# Replacements in an antibody Fv designed against a Halovenus DUF7124 protein

The target is a DUF7124 domain-containing protein from Halovenus.

Target sequence, possibly a single domain: MGIAVEGNDEATVTLALALSALRECEDPAAVVADAREWSRHVVIVDRYPAAVKEFAEDHDIPSTETFDGDKWETMEAVGASTHTPRRVFVGVTDGDQTIAMHLDWEYRPIEEAAEKAHWTLKRHSQSQSGFRDRLERLWPF

Starting Fv, numbered sequentially along each chain: VH: EVQLLESGGDLIQPGGSLRLSCAASGVTLSSYAASWVRQAPGKGLEWVSIIFVSGSTYYADSVKGRFTISRDNSKNTLYLQMHSLRAEDTAVYYCARWVGWGGGFVWGKGTTVTVSS VL: DIVMTQSPSFLSASVGDRVTITCRASQGIEGFLAWYQQKPGKAPKLLIQAADKLQSGVPSRFSGSGSGTEFTLTISSLQPEDFATYYCQQFFGTHFTFGQGTKVEIK

Modelled complex:
């Protein structure tokens, strides 16, 4: 199941995160908590919806809505139901980029997103550059 | 129901230019990725180009720089502008609409381009 | 580009036979694969979406399986109208590619 988390009602972004992108992050719960500060909606998607539910439970990631579909079905449903000016998808594979292109979501590979949002990746421990304030959080995308 | 009707195929000399059109009915073409796929006589299918919903375009290496895909949403029509045509561009050209998740194309009837040298 | 290789390129079979066609990708493409049937002089017809999802109106004797790099189209009991050329196609990236085709002919 895909999982949606309510974020910042003032934000102009709906954010989708591929589960594979979260698995590359050192602290996925911190990533989701950060994303909720500058996104109106945060949704986690995977080819296998049950994997998302298990991951969220394992990492104590809260959920306000669940989806039974894969990445495409979930992002299509979220895109149809949200009214934010921007829809951003953070992913890993060419397949993720292809989904975003078919559904007209802005695509960011996890390496780029992590750099701009200051998320630490497992394979590449980075020195913290310092956490930016609320205005800078609206900027990463 | 949903129909894709290609036109503009012709007999043309090498180096020539040609514009193919694909009129869609029963579907809003701009809601889906749309593509051109070609098939040379007696050969298999070869992807040529795609335009995504955003307007982003991609091309097979064999046609890049010579062909331009475009879409006119007010006419619900897909185009392929071809320049510097070569004998190896001889094929039936199909308009194809992406069906959504699950993947795959729904195809038009095709239009024939013959480049005789 | 992702190279799609079909096997066999040519197959001779009788009505009632079970037919299996294999498609291999040069890299992992997850389930981003479609199967088409094409009869002489006609446009291709979509049979299978997402490697294993049967398109509406396609007879249940057709089935698809596989993920990653290896995929199979199976016709459980070949019928006269199934003699055609079959193509796999990946849509994993922005450059799509087709297999070279498998022609199924009457024995």
């Amino acid at each position: 199941m895909g999982i949606a988390v309510e974020g910042n009602d003032e934000a102009t972004v709906t954010l989708a995160l591929a589960l594979s992108a979260l698995r590359e992050c050192e602290d996925p719960a911190a990533v989701v908590a950060d994303a909720r500060e500058w996104s109106r909606h945060v949704v986690i998607v995977d080819r296998y919806p049950a994997a998302v539910k298990e991951f969220a439970e394992d990492h104590d990631i809260p959920s306000t809505e669940t989806f039974d579909g894969d990445k495409w079905e979930t992002m299509e449903a979220v895109g149809a139901s949200t009214h934010t000016p921007r829809r951003v998808f953070v992913g890993v594979t060419d397949g993720d980029q292809t989904i975003a292109m078919h559904l007209d979501w802005e695509y960011r590979p996890i390496e780029e997103a992590a750099e701009k949002a200051h998320w630490t990746l497992k394979r590449h421990s980075q020195s913290q550059s310092g956490f930016r304030d609320r205005l800078e959080r609206l900027w990463p995308f | 129901e949903v129909q894709l009707l290609e036109s503009g195929g012709d007999l043309i000399q090498p180096g020539g230019s040609l514009r193919l059109s694909c009129a869609a009915s029963g579907v809003t073409l701009s809601s889906y990725a749309a593509s051109w796929v070609r098939q040379a006589p007696g050969k298999g299918l070869e992807w040529v180009s795609i335009i995504f919903v955003s307007g982003s375009t991609y091309y097979a290496d064999s046609v890049k720089g010579r062909f331009t895909i475009s879409r006119d949403n007010s006419k619900n029509t897909l185009y392929l502008q071809m320049h510097s045509l070569r004998a190896e561009d001889t094929a039936v050209y199909y308009c194809a609409r992406w069906v959504g998740w699950g993947g795959g194309f729904v195809w038009g009837k095709g239009t024939t381009v013959t480049v005789s040298s | 580009d992702i190279v799609m290789t079909q096997s066999p390129s040519f197959l001779s079979a009788s009505v009632g036979d079970r037919v299996t066609i294999t498609c291999r990708a040069s890299q992992g493409i997850e389930g981003f694969l479609a199967w088409y049937q094409q009869k002489p002089g006609k446009a291709p017809k979509l049979l299978i979406q997402a490697a294993d999802k049967l398109q509406s109106g396609v007879p249940s004797r057709f089935s698809g399986s596989g993920s990653g790099t290896e995929f199979t189209l199976t016709i459980s009991s070949l019928q006269p109208e199934d003699f055609a050329t079959y193509y796999c196609q990946q849509f994993f990236g922005t450059h799509f590619t087709f297999g070279q085709g498998t022609k199924v002919e009457i024995k």

All structures and effects on binding are computed predictions, not measurements.

## VH F52 to R, VL F32 to W

The first mutant changes F to R at VH position 52 and F to W at VL position 32. VH F52 rests on target M101 and H102, and VL F32 on target G95 and I99. The binder shows a large predicted loss in affinity relative to the starting design, which remains the incumbent. No reliable binding mode emerges, so neither replacement can be singled out.

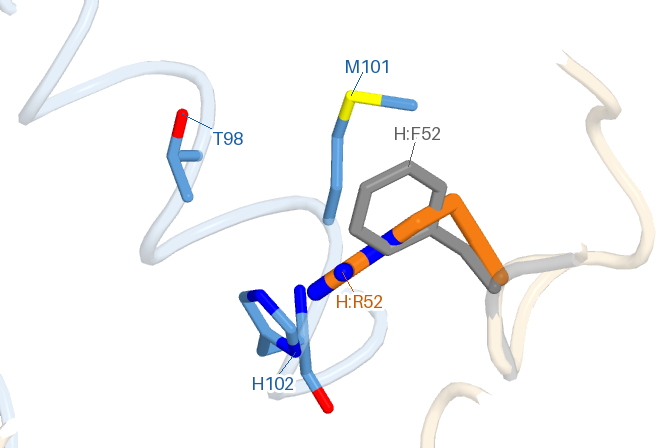
VH F52 to R, overlaid on the incumbent's pose near target T98, M101 and H102, with the old side chain gray, the new orange and target residues blue. In every panel, a dashed line is a polar contact in that particular model; the discussion ignores those that don't recur across predictions.

## VL F32 to I, VL F96 to A

VL takes F to I at position 32, which contacts target G95 and I99, and F to A at position 96, which grazes target H102. The predicted verdict for binding is impairment. VL I32 keeps only target G95, and hydrogen bonds to target D70 and T98 disappear. Removing both rings may loosen the fit.

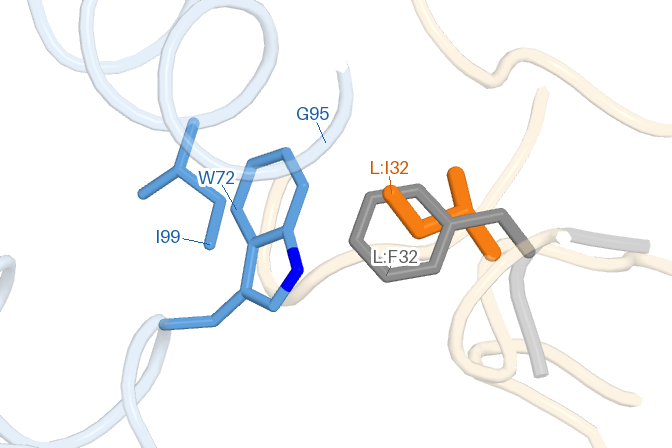
VL F32 to I, with target W72, G95 and I99.

## VH F52 to L, VL G93 to A

F to L at VH position 52 removes the ring on target M101 and H102, while G to A at VL position 93 alters a residue whose backbone bonds to target T98. This mutant is predicted to bind far less tightly than the incumbent. Its placement is uncertain, leaving the cause open.

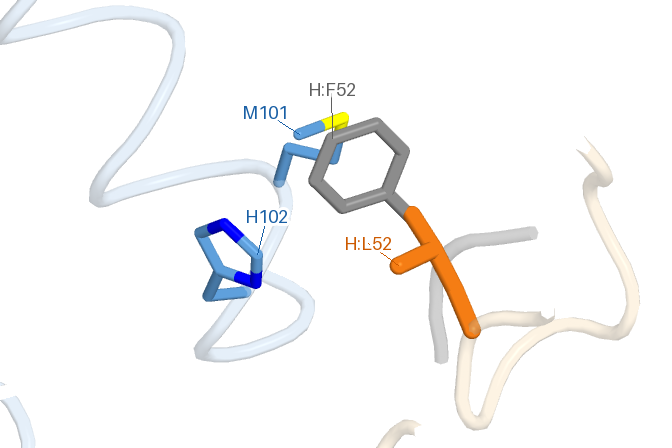
VH F52 to L, with target M101 and H102.

## VH F52 to H, VH S54 to Y, VL F92 to Y

VH takes F to H at position 52, on target M101 and H102, and S to Y at position 54, beside target D104. VL takes F to Y at position 92, which contacts target D94, G95 and T98. Computed affinity falls steeply. There is no dependable complex from which to read a reason.

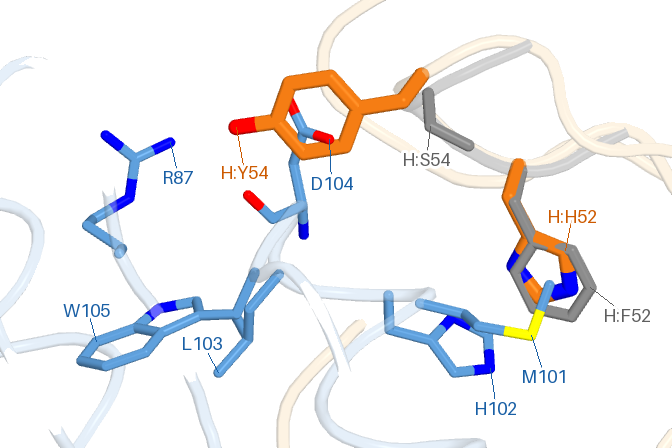
VH S54 to Y and F52 to H, overlaid on the incumbent's pose near target M101, H102, D104 and W105.

## VH F52 to Y, VL E30 to A

F to Y at VH position 52 adds a hydroxyl to the ring on target M101 and H102. E to A at VL position 30 trims a residue that skims target R47, K71 and T93. The modelled verdict is severe impairment. The Fv cannot be placed with confidence, and the two effects cannot be separated.

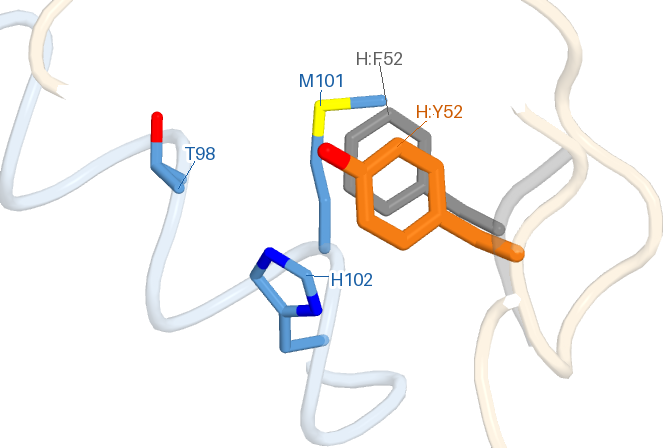
VH F52 to Y, overlaid on the incumbent's pose near target T98, M101 and H102.

## VL F32 to L, VL F92 to Y

VL takes F to L at position 32, on target G95 and I99, and F to Y at position 92, on target D94 and G95. The mutant is predicted to bind about as tightly as the incumbent and is not retained. VL L32 loses target I99, and VL Y92 lacks the former backbone bonds to target G95 and T98. Both still pack around target G95, which may suffice.

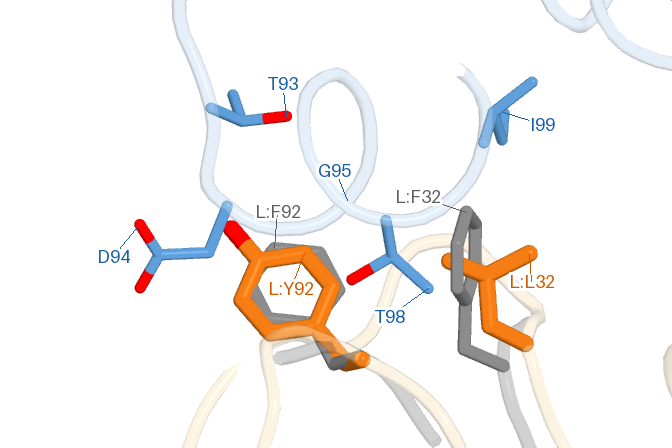
VL F92 to Y and F32 to L, with target D94, G95, T98 and I99.

## VH S54 to K, VL E30 to Y, VL F32 to S

S to K at VH position 54 and E to Y at VL position 30 alter marginal contacts, while F to S at VL position 32 removes the ring on target G95 and I99. The binder shows a large predicted loss in affinity. Lost hydrophobic packing could contribute, but no trustworthy structure confirms this.

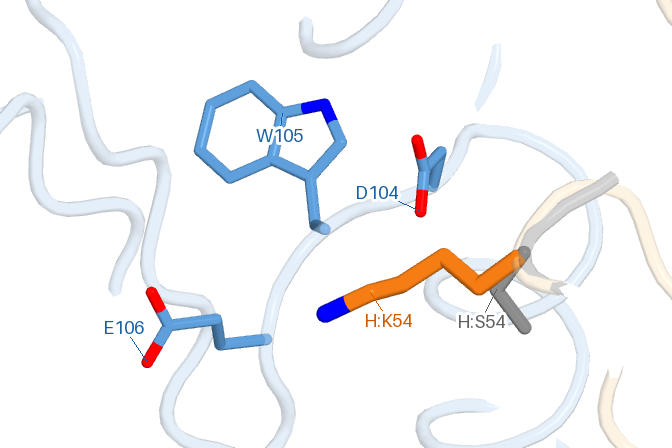
VH S54 to K, overlaid on the incumbent's pose near target D104, W105 and E106.

## VH F52 to R, VH W98 to F

VH takes F to R at position 52, on target M101 and H102, and W to F at position 98, on target W72 and H102. The computed verdict is strong impairment. The binding mode is unresolved, although arginine may be a poor substitute for a ring against methionine.

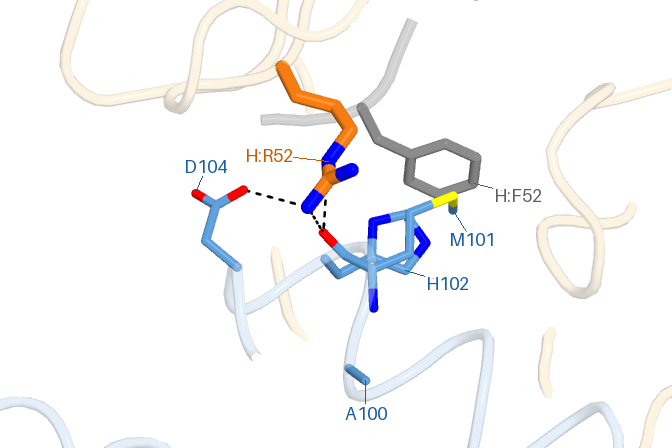
VH F52 to R, with target A100, M101, H102 and D104.

## VH V53 to A, VH S56 to T, VL F32 to I

VH takes V to A at position 53, against target D104, and S to T at position 56, near target M101. VL takes F to I at position 32, on target G95 and I99. This mutant is expected to bind far less tightly. No reliable contacts are available to explain why.

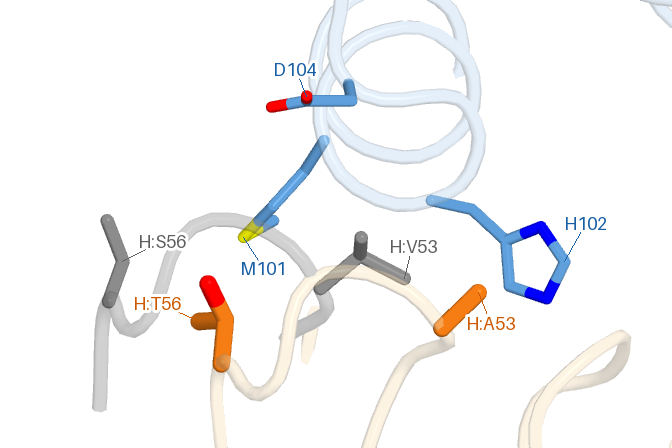
VH V53 to A and S56 to T, with target M101, H102 and D104.

## VH S54 to A, VH W101 to G

VH takes S to A at position 54, which grazes target D104, and W to G at position 101, which hydrogen-bonds to target D70 and lies against target W72 and E73. Predicted affinity rises, and this mutant becomes the incumbent.

VH A54 stays peripheral, while the VH G101 backbone bonds to target E76. VL F32 now reaches target W72, and VL K53 forms salt bridges with target D70 and E73, although VL F92 loses its bond to target T98. Removing the bulky indole may let the Fv settle against this acidic patch, but neither replacement is tested alone.

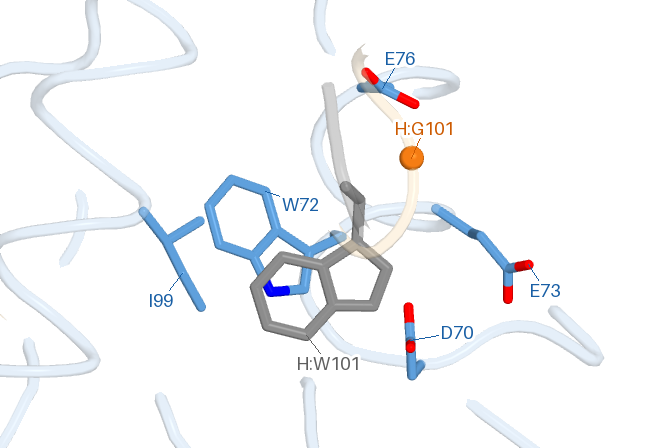
VH W101 to G, with target D70, W72, E73 and E76.

## VH Y32 to K, VL F92 to L

Y to K at VH position 32, which has no persistent target contact, accompanies F to L at VL position 92, on target D94 and G95. The predicted verdict is improvement, and both replacements are carried forward.

VH K32 forms a salt bridge with target E76. VL L92 keeps target D94, and VL E30 gains a hydrogen bond to the target G95 backbone, while VL F96 loses its packing against target H102. Further charge pairing is a plausible reason, though the smaller leucine may also help.

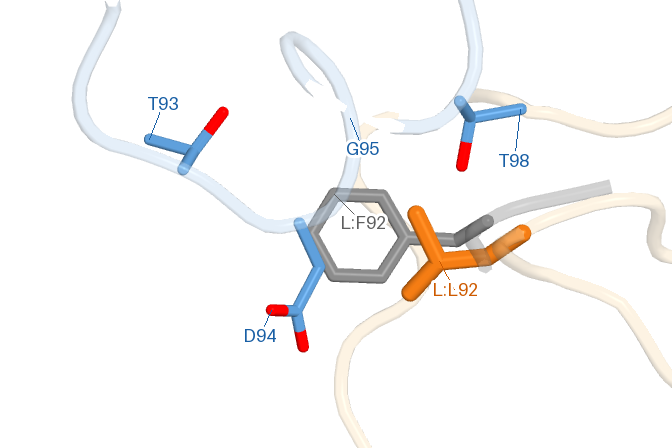
VL F92 to L, with target T93, D94, G95 and T98.

## VH F52 to Y, VH S56 to Q, VH W98 to D

VH takes F to Y at position 52, on target M101 and H102; S to Q at position 56, near target M101; and W to D at position 98, on target W72 and H102. The mutant is modelled to bind about as tightly as the incumbent, which stands.

VH Y52 preserves the ring's contacts, VH Q56 meets target M101, and VH D98 hydrogen-bonds to target H102. VH Y58 and VL T94 both lose target M101, so gains and losses may cancel.

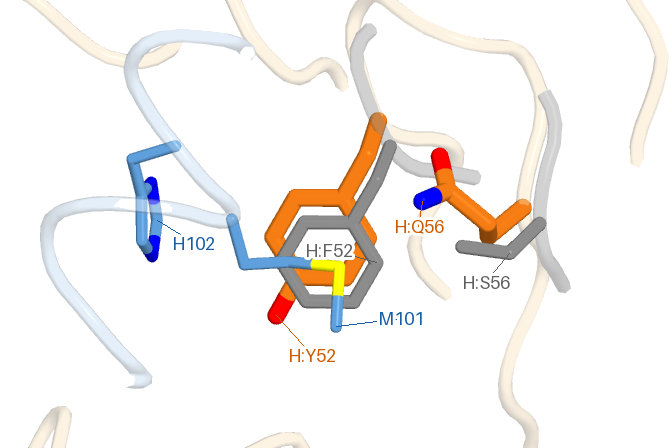
VH F52 to Y and S56 to Q, with target M101 and H102.

## VH G101 to N, VL F32 to V

G to N at VH position 101 alters a residue that only brushes target W72 and E76 in this incumbent. F to V at VL position 32 removes a ring touching target W72, G95, T98 and I99. The binder shows a large loss in computed affinity.

The VH N101 backbone bonds to target E76, but VL V32 scarcely reaches target W72, and VL D52 loses its salt bridge to target R47. Valine is probably too short to fill the ring's space, although the asparagine may share responsibility.

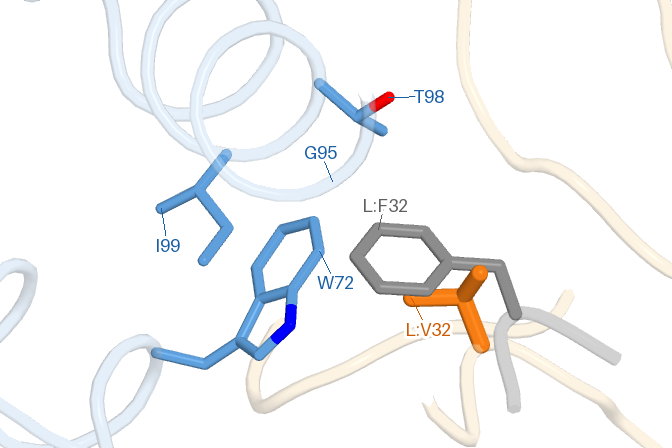
VL F32 to V, with target W72, G95, T98 and I99.

## VH F52 to Y, VL F91 to Y

F to Y is introduced at VH position 52, on target M101 and H102, and at VL position 91, in light contact with target W72 and T98. The predicted verdict is essentially no change, and neither is kept. Both rings retain their contacts, and VH W98 gains a hydrogen bond to target H102. The hydroxyls appear tolerated in this background.

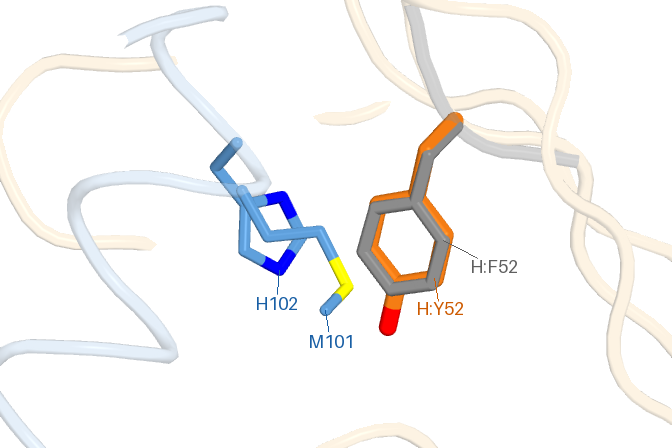
VH F52 to Y, with target M101 and H102.

## VH I50 to V, VL F91 to R

I to V at VH position 50 shortens a residue grazing target H102, and F to R at VL position 91 replaces a ring skimming target W72 and T98. This mutant is predicted to bind less tightly than the incumbent. VH V50 loses contact and VL R91 brushes only target T98, although the VL A50 backbone gains a bond to target R47. Even light nonpolar contacts may support the fit.

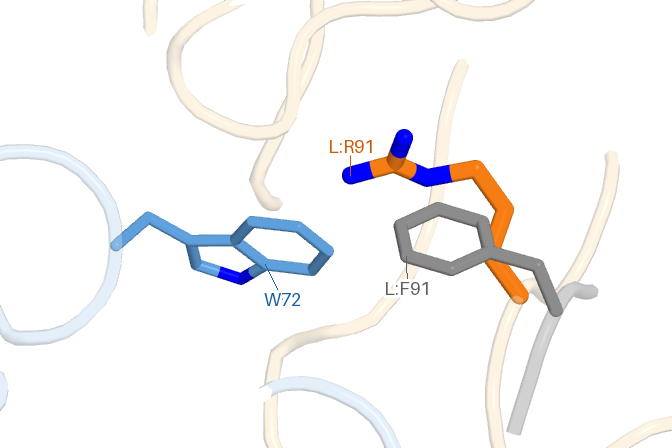
VL F91 to R, with target W72.

## VH F52 to Y, VH W98 to D, VH G100 to S

VH takes F to Y at position 52, on target M101 and H102; W to D at position 98, on target W72 and H102; and G to S at position 100, which lacks a stable contact. The binder shows a predicted gain in affinity and becomes the incumbent.

VH Y52 keeps its packing, VH D98 hydrogen-bonds to target H102, and VH S100 just reaches target E76, while VH Y58 leaves target M101. The first two replacements give parity when combined with VH Q56, so the benefit may come from adding VH S100, keeping VH S56, or both. The contacts do not settle this.

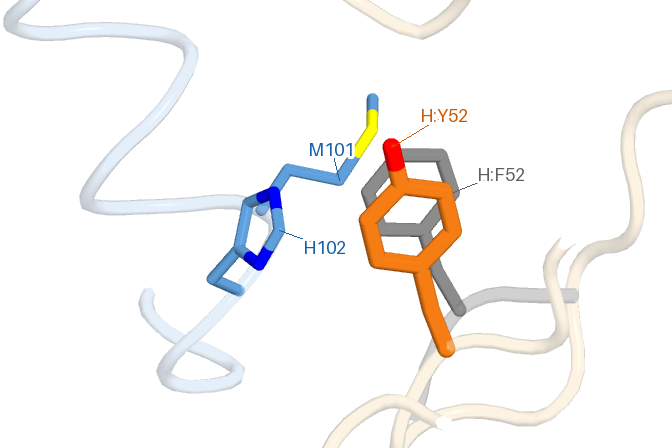
VH F52 to Y, with target M101 and H102.

## VL L92 to S, VL G93 to S

VL takes L to S at position 92, against target D94, and G to S at position 93, whose backbone bonds to target T98. The computed verdict is impairment. The backbone bond shifts to VL S92, and packing on target D94 disappears. VL E30 also loses its bond to target G95 and pairs with target K71, but approaches the like-charged target D96. Lost packing and repulsion may outweigh the gains.

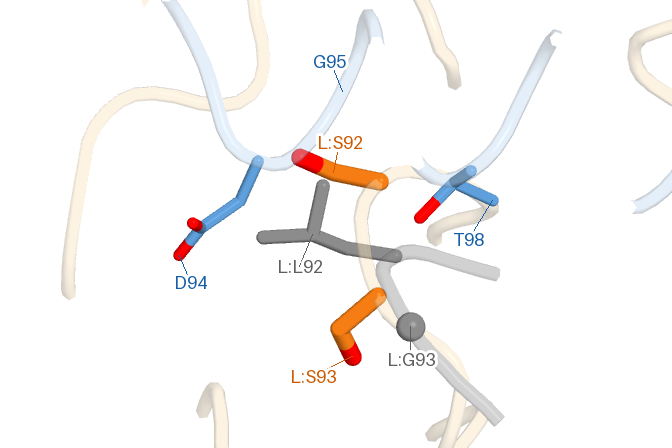
VL L92 to S and G93 to S, with target D94, G95 and T98.

## Final design and target preferences

The best design carries VH K32, Y52, A54, D98, S100 and G101, together with VL L92. Its interface is confidently modelled, and it is predicted to bind far more tightly than the starting Fv.

Final sequence: VH: EVQLLESGGDLIQPGGSLRLSCAASGVTLSSKAASWVRQAPGKGLEWVSIIYVAGSTYYADSVKGRFTISRDNSKNTLYLQMHSLRAEDTAVYYCARDVSGGGGFVWGKGTTVTVSS VL: DIVMTQSPSFLSASVGDRVTITCRASQGIEGFLAWYQQKPGKAPKLLIQAADKLQSGVPSRFSGSGSGTEFTLTISSLQPEDFATYYCQQFLGTHFTFGQGTKVEIK

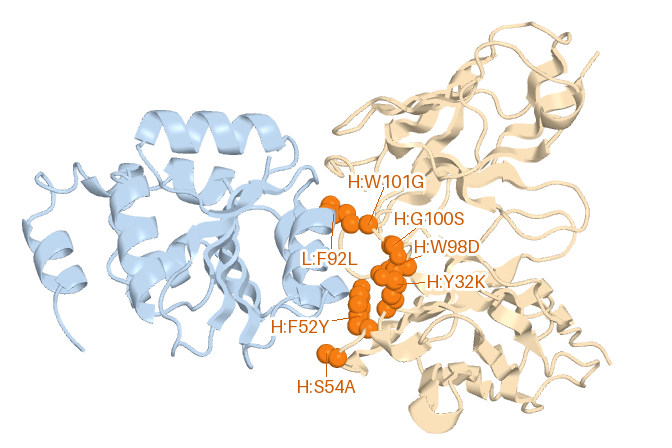
The final complex, with the target pale blue, the binder pale orange and side chains that differ from the start as orange spheres.

The predictions favor complementary charges: lysines at VH 32 and VL 53 against target E76, D70 and E73, and aspartate at VL 52 against target R47. Glycine at VH 101 appears to suit the acidic patch better than tryptophan. Around target W72 and D94 to I99, they favor phenylalanine at VL 32, a ring at VL 91, a hydrophobic residue at VL 92, and hydrogen bonds from VL E30 and the VL G93 backbone. Target M101 and H102 accept phenylalanine or, in later backgrounds, tyrosine at VH 52, supported by VL T94 and a hydrogen-bonding VH D98, while VH V53 rests on target D104.

The predictions disfavor mutants with arginine, leucine or histidine at VH 52, small or β-branched residues at VL 32, arginine at VL 91, or serines at VL 92 and 93. Every mutant combines replacements, so each single-position preference remains an inference.